# Mutating a minibinder against an Acinetobacter rudis DUF4352 protein

The target is a DUF4352 domain-containing protein from Acinetobacter rudis.

Target sequence: MITVNSYAEKLEIISSWFDEGPSNDEGIPLYVFTINLTQVDHKLIGEYCYVSNYGKRDDCNNPIRGKKISTGLYQVDFNSSFGGKNGLAEIKFLDKKMYWIVHRFPRYGAYSIPKESTLVLD

Starting binder: DDEEAEELRRLLNQALRPLFKRLMRRAFRLAMRAADEDDDEDEVASRRHLMRDIIKMYFDAREFVAEFFEELARQ

Computed backbone of the complex, before any changes:
Amino acid sequence: MITVNSYAEKLEIISSWFDEGPSNDEGIPLYVFTINLTQVDHKLIGEYCYVSNYGKRDDCNNPIRGKKISTGLYQVDFNSSFGGKNGLAEIKFLDKKMYWIVHRFPRYGAYSIPKESTLVLD
Amino acid sequence: DDEEAEELRRLLNQALRPLFKRLMRRAFRLAMRAADEDDDEDEVASRRHLMRDIIKMYFDAREFVAEFFEELARQ
């Protein structure tokens, strides 16, 4: 459930979205992709984190900034902690799911961000 | 007995996920509140890494469960 406060209030409402990859034979997820967001006006503010390889490969602490395109649809920009810059993605909220789609992968550096993902609300 | 152990491993992993999600939400709320309260810059920077640390702890917990049941299976 997403809880929303009025404008100009302190950010007490967050939504956390997860795509936990399939587990290997040991029961360990192949990856965890997490996006934490809050909505202010027609903007999204948050961050993403993508962790894989038993927790040893992490592309995290990556601010996401976005603007509303239409109901439930946002265009977001992001950088990767691995050096990639100017990534562009689309976030769509539908039926308690978040659909993440990269339109432009980060450039001039590496990244560990999926092209597409379906994330679920906690 | 292998099926019983597998069921228990699955149940433990299912229990870890909501705990992890709740911790993540609280960590993000704490990070946002710290930015408002004029905390010193070192503490604010430390709190920014909290999401990564929680996810890594989640992997560590999943690995602990896996290791426990591997050891049990050697019996």

All structures and binding outcomes here are computational predictions, and none has been measured.

## Step 1: F59M

Once F59M is introduced, the design is predicted to bind far more weakly. In the starting design, F59 on binder helix 2 nestles among target residues I28, P29, Y31, V32, V51, Y54 and G55. With methionine there, the binder cannot be placed reliably on the target. A flexible chain probably fills this broad, mostly hydrophobic patch less well than a rigid ring. The starting design remains the template.

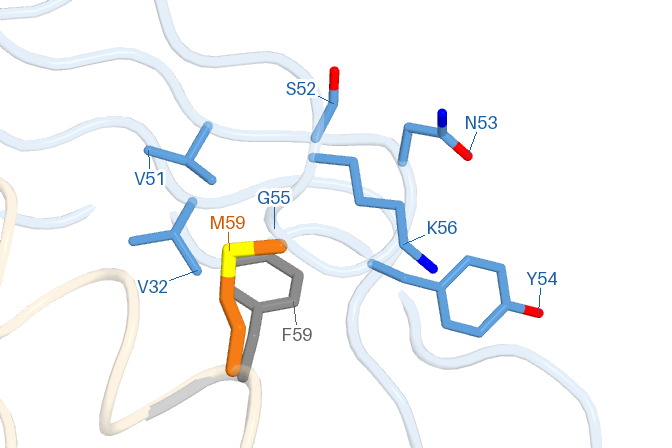
F59M overlaid on the earlier pose, with the old side chain in gray, the new one in orange and target residues, including V32, V51, Y54 and G55, in blue. These views use one predicted model apiece and draw its polar contacts as dashes; the discussion ignores those that don't recur across predictions.

## Step 2: F28Y

In silico, F28Y is expected to raise affinity for the target. F28, on binder helix 1, lies against target I14, N36 and L37. Tyrosine keeps those contacts and adds a hydrogen bond to target T38. The likely benefit is that the new hydroxyl finds a polar partner without disturbing the fit of the ring. F28Y enters the template.

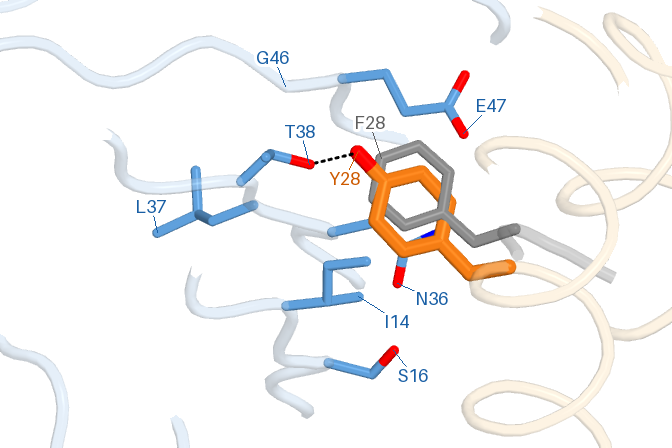
F28Y with target I14, N36, L37, T38 and their neighbors.

## Step 3: R62T

The prediction for R62T is strongly affinity-reducing. From binder helix 2, R62 forms a salt bridge with target E20, hydrogen-bonds to target S23 and the G27 backbone, and rests on target P29. The threonine variant yields no dependable bound structure. Threonine is short and uncharged, so it presumably cannot replace a guanidinium group that reaches both an acidic side chain and the adjoining loop. The template keeps R62.

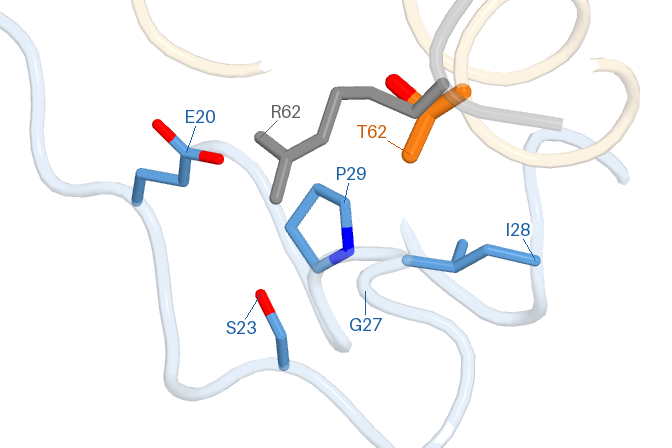
R62T beside target E20, S23, G27, I28 and P29.

## Step 4: K21L, I55A and E63Q

With K21L, I55A and E63Q introduced together, modelled binding is about as tight as before. On binder helix 1, L21 contacts target F18 and D122 as the lysine does. On helix 2, I55 sits against target V32, C49 and V51, whereas A55 only grazes C49 and V51. Binder E63 leans on target I28 and Y54, while Q63 just brushes I28.

Elsewhere, binder R17 gains contact with target F18, and binder Y28 with target G46 and E47. Binder F20 and M24 lose target F18, and binder R9 loses its hydrogen bond to the target E26 backbone. Gains and losses may cancel, but the individual effects cannot be separated. None of these mutations is carried forward.

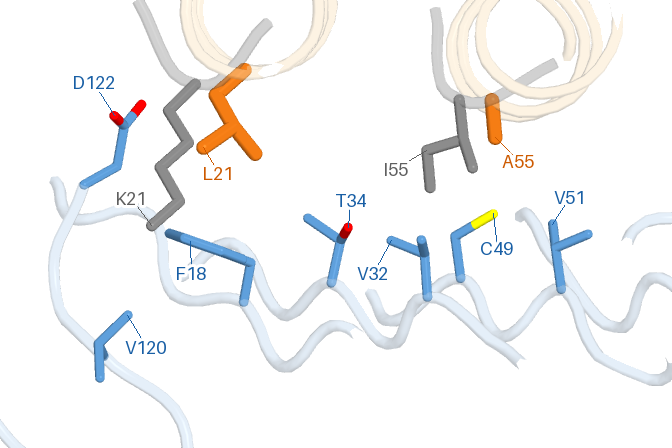
I55A and K21L with target residues including F18, V32, C49, V51 and D122.

## Step 5: F20W, E63Q and A66L

F20W, E63Q and A66L together are expected to lower affinity sharply. In the template, F20 on helix 1 meets target F18 and V32. On helix 2, E63 meets target I28 and Y54, and A66 meets target E26. The variant's placement is too uncertain to show new contacts. Tryptophan and leucine both add bulk, so crowding is plausible, though no single mutation can be blamed. The template is unchanged.

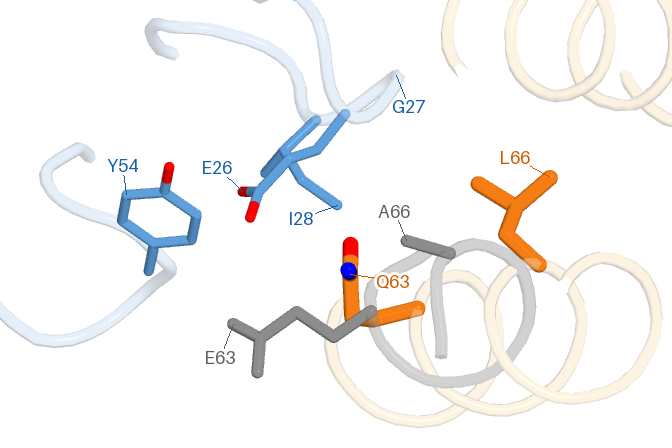
E63Q and A66L overlaid on the earlier pose, near target E26, G27, I28 and Y54.

## Step 6: M24R

M24R is computed to be strongly affinity-reducing. M24, on binder helix 1, lies across the target strand residues F18 and T34, and the arginine variant settles into no convincing complex. This position probably needs a nonpolar side chain, since arginine would bring extra length and a charge that is costly to bury. M24 stays in the template.

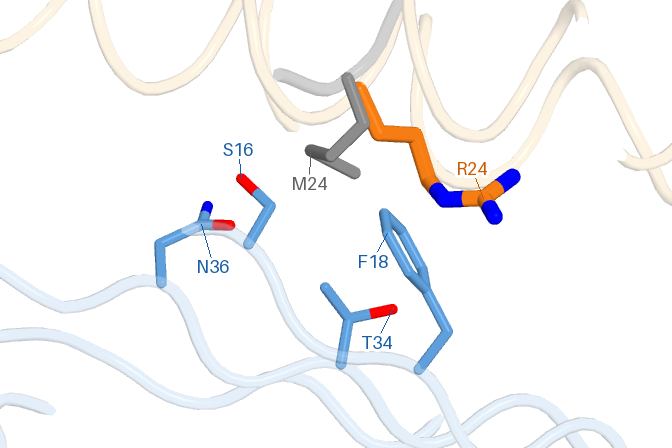
M24R overlaid on the earlier pose, with target S16, F18, T34 and N36.

## Step 7: A66G

Once A66G is made, predicted binding becomes much weaker. Binder A66 touches E26 in a target loop, and with glycine in its place no trustworthy binding arrangement emerges. Glycine removes the contacting methyl group and also tends to destabilize helices, so either effect could contribute. The mutation is not kept.

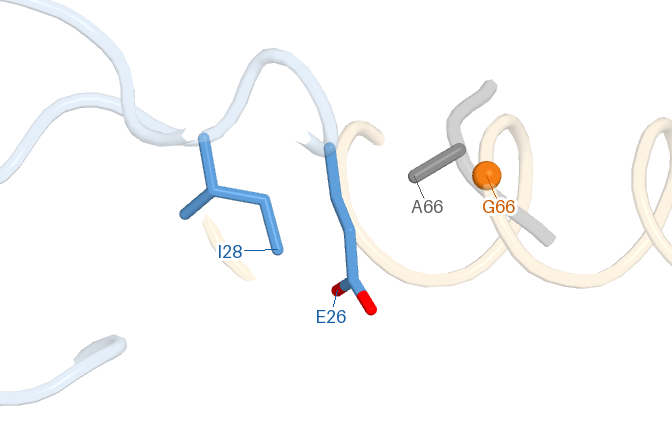
A66G next to target E26 and I28.

## Step 8: A66E

By the computed estimate, A66E should greatly lower affinity. Binder E66 contacts target G27, where the alanine contacts E26. Binder R9 also loses its hydrogen bond to the target E26 backbone and binder E63 loses target Y54, although binder Y28 gains target E47. A larger, negative side chain probably suits this acidic loop poorly. Taken with the glycine result, this suggests a need for a small residue that supports the helix. The template retains A66.

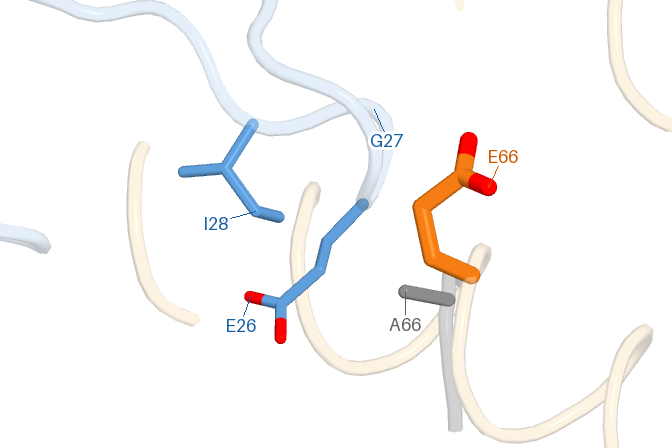
A66E with target E26, G27 and I28.

## Step 9: R48K, R62M and A66T

The combination of R48K, R62M and A66T is predicted to be strongly affinity-reducing. All lie on binder helix 2. R48 only skims target N61, while K48 contacts it more fully and forms a salt bridge with target E47. T66 keeps the contact with target E26 and adds a hydrogen bond to its backbone. M62 still rests on target P29 but gives up the arginine's polar links to E20, S23 and G27.

The binder also shifts. Its R17 now hydrogen-bonds to the target G27 backbone and its K21 pairs with target E20, while its F20 leaves target F18 and V32 and its R9 releases the target E26 backbone. Given step 3, losing R62 is a likely contributor, though it is not isolated here. The template stays as it is.

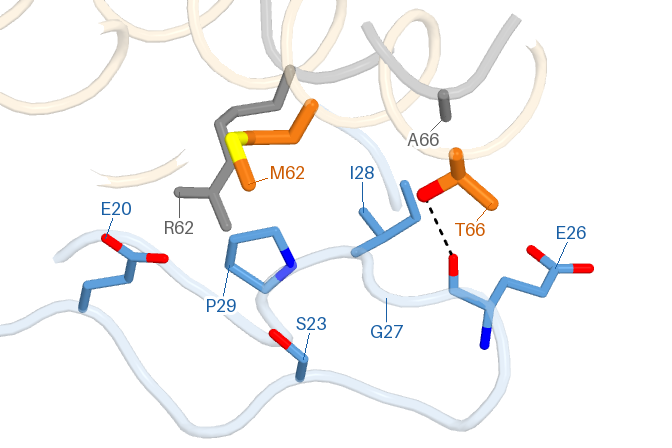
R62M and A66T with target residues including E20, S23, E26, G27 and P29.

## Step 10: E63R

Once E63R is introduced, the design is predicted to bind more tightly. Binder E63 lies against target I28 and Y54. Arginine keeps the I28 contact and hydrogen-bonds to the Y54 backbone. Binder R9 also gains contact with target E26, although binder E70 now sits close to that same negative residue. The gain plausibly comes from a long side chain that can donate a hydrogen bond to a backbone carbonyl, perhaps helped by positive charge near an acidic loop. E63R joins F28Y in the template.

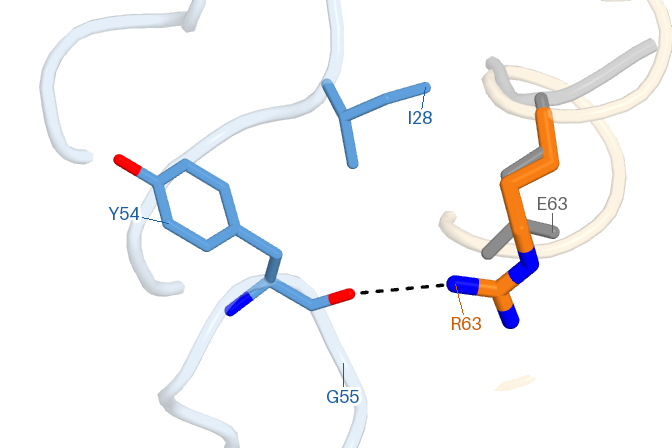
E63R with target I28, Y54 and G55.

## Step 11: H49D

In silico, H49D is expected to leave affinity about the same. In the current template, H49 on helix 2 makes only glancing contact with target N61, whereas aspartate hydrogen-bonds to it. Binder K56 gains contact with target V51, and binder M51 loses target T34 and I35. The new bond may be offset by that loss, or may offer little over bonding to water. The template keeps H49.

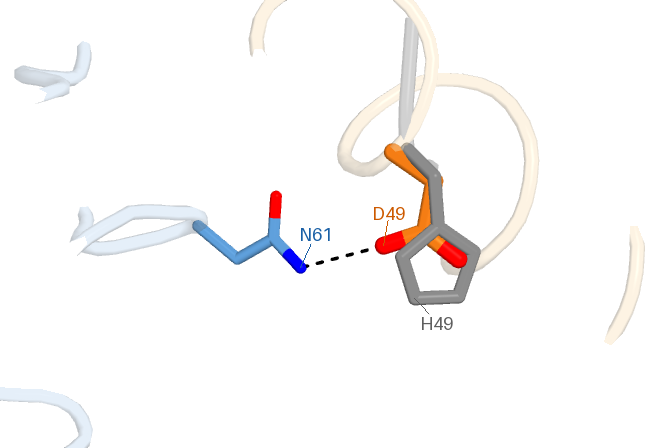
H49D beside target N61.

## Step 12: M24D, R52Y and R62S

The computed effect of M24D, R52Y and R62S is strongly affinity-reducing. In the template, M24 covers target F18 and T34, R52 on helix 2 lies along target D58 and C60, and R62 engages target E20, S23, G27 and P29. No reliable complex is obtained for the variant. A charge at binder position 24 and a short side chain at 62 echo steps 6 and 3, so either might suffice, and the effect of R52Y remains unknown. All are dropped.

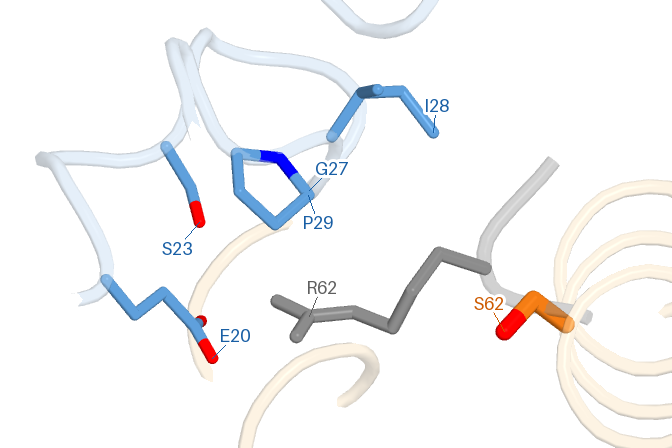
R62S overlaid on the earlier pose, with target E20, S23, G27, I28 and P29.

## Step 13: A35I

With A35I in place, modelled binding becomes weaker. Position 35 is in a binder loop, and neither alanine nor isoleucine makes a lasting contact with the target. The contacts do not explain this result, though an effect on the binder's own fold is possible. A35 remains in the template.

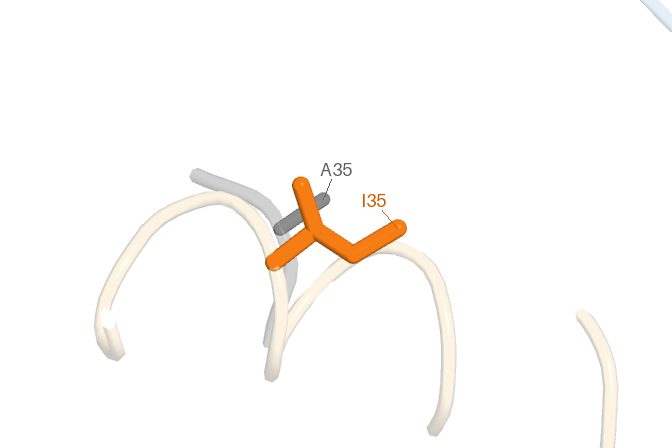
A35I, with no target residue near enough to be drawn.

## Step 14: K21R, H49D and I55V

Together, K21R, H49D and I55V are expected to raise affinity. Binder R21 keeps the lysine's contacts with target F18 and D122 and adds a hydrogen bond to the D122 backbone. Binder D49 again turns a marginal contact with target N61 into a hydrogen bond. Binder V55, though smaller than isoleucine, still reaches target V32, C49 and V51.

Elsewhere, binder R48 settles against target N61 and P63, binder R25 loses a salt bridge with target D122, and binder M51 loses target T34 and I35. H49D alone changes little in step 11, so the gain probably involves K21R, I55V or the combination. All three mutations enter the template.

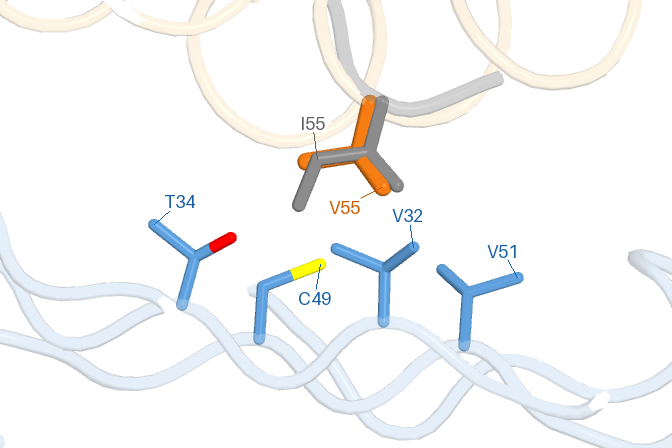
I55V with target V32, T34, C49 and V51.

## Step 15: R29A, V55S and Y58Q

The prediction for R29A, V55S and Y58Q is strongly affinity-reducing. Position 29 on binder helix 1 hardly reaches target I14 with either side chain. Binder S55 trades valine's fit against target V32, C49 and V51 for faint contacts with T34, C49 and V51. On helix 2, Y58 lies on target E20 and V32 and hydrogen-bonds to E20, while Q58 retains only V32.

Binder F20 also loses target F18 and V32, and binder R21 loses its bond to the target D122 backbone. New contacts, including a restored salt bridge from binder R25 to target D122, do not appear to compensate. The polar replacements probably loosen the hydrophobic center of the interface, though their separate shares are unknown. The template is unchanged.

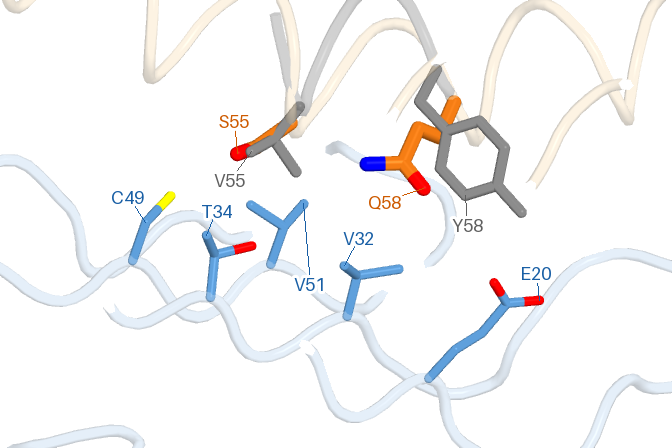
V55S and Y58Q with target E20, V32, T34, C49 and V51.

## Step 16: K56H

Once K56H is introduced, predicted binding is neither appreciably tighter nor weaker. K56, on binder helix 2, forms a salt bridge with target D58 and a hydrogen bond to the target G55 backbone. Histidine instead lies against target V51 and D58 and hydrogen-bonds to D58, while binder R52 gains contact with target D58 and N61. One set of interactions seems to substitute for the other. The template keeps K56.

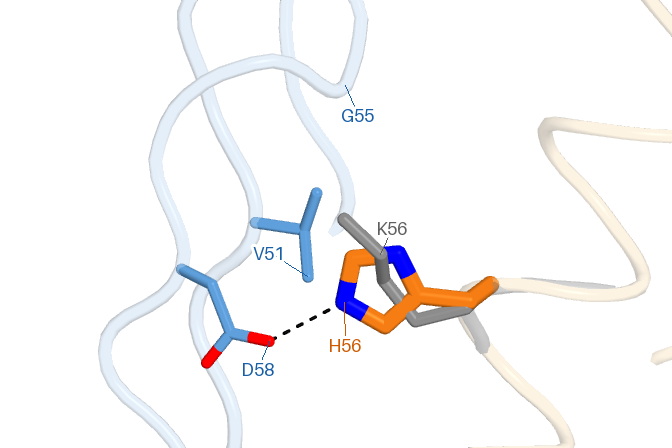
K56H with target V51, G55 and D58.

## The final design

The best design is the template from step 14, carrying K21R, F28Y, H49D, I55V and E63R. It is predicted to bind far better than the starting design, and its interface is modelled with confidence.

Final binder: DDEEAEELRRLLNQALRPLFRRLMRRAYRLAMRAADEDDDEDEVASRRDLMRDIVKMYFDARRFVAEFFEELARQ

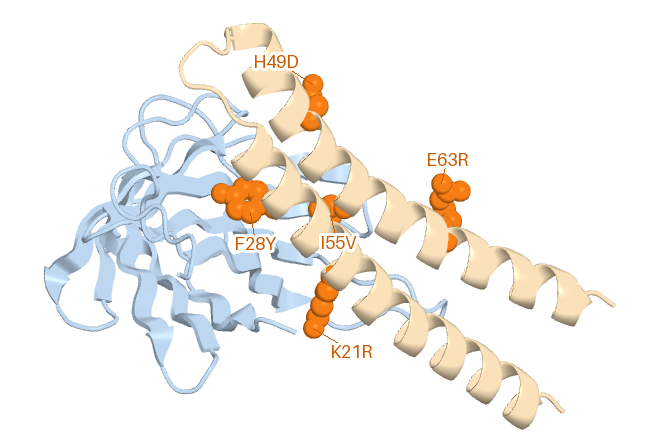
The whole final complex, with the target in pale blue, the binder in pale orange and the side chains that differ from the start as orange spheres.

## What this target wants from a binder

The predictions favor a hydrophobic center laid over target F18, V32, T34, C49 and V51, supplied by binder F20, M24, V55, Y58 and F59. Single mutations support phenylalanine over methionine at 59 and methionine over arginine at 24. Position 55 accommodates isoleucine or valine, and even alanine in one combination, while serine there together with glutamine at 58 fares much worse.

Around that center, they favor side chains that reach polar partners. Binder R62, linking target E20, S23 and G27, appears especially important, since every variant lacking it has far weaker predicted binding. Tyrosine at binder position 28, bonding to target T38, and arginine at 63, beside target I28, each help on their own, although the R63 bond to target Y54 is not evident in the final model. Binder R21, D49 and V55 are supported as a group, and position 56 accepts lysine or histidine opposite target D58.

The predictions favor keeping alanine at binder position 66, next to target E26, and in the binder loop at 35. They argue against glycine or glutamate at 66, added charge in the hydrophobic center, and new peripheral bonds that come at the cost of R62 or the central packing.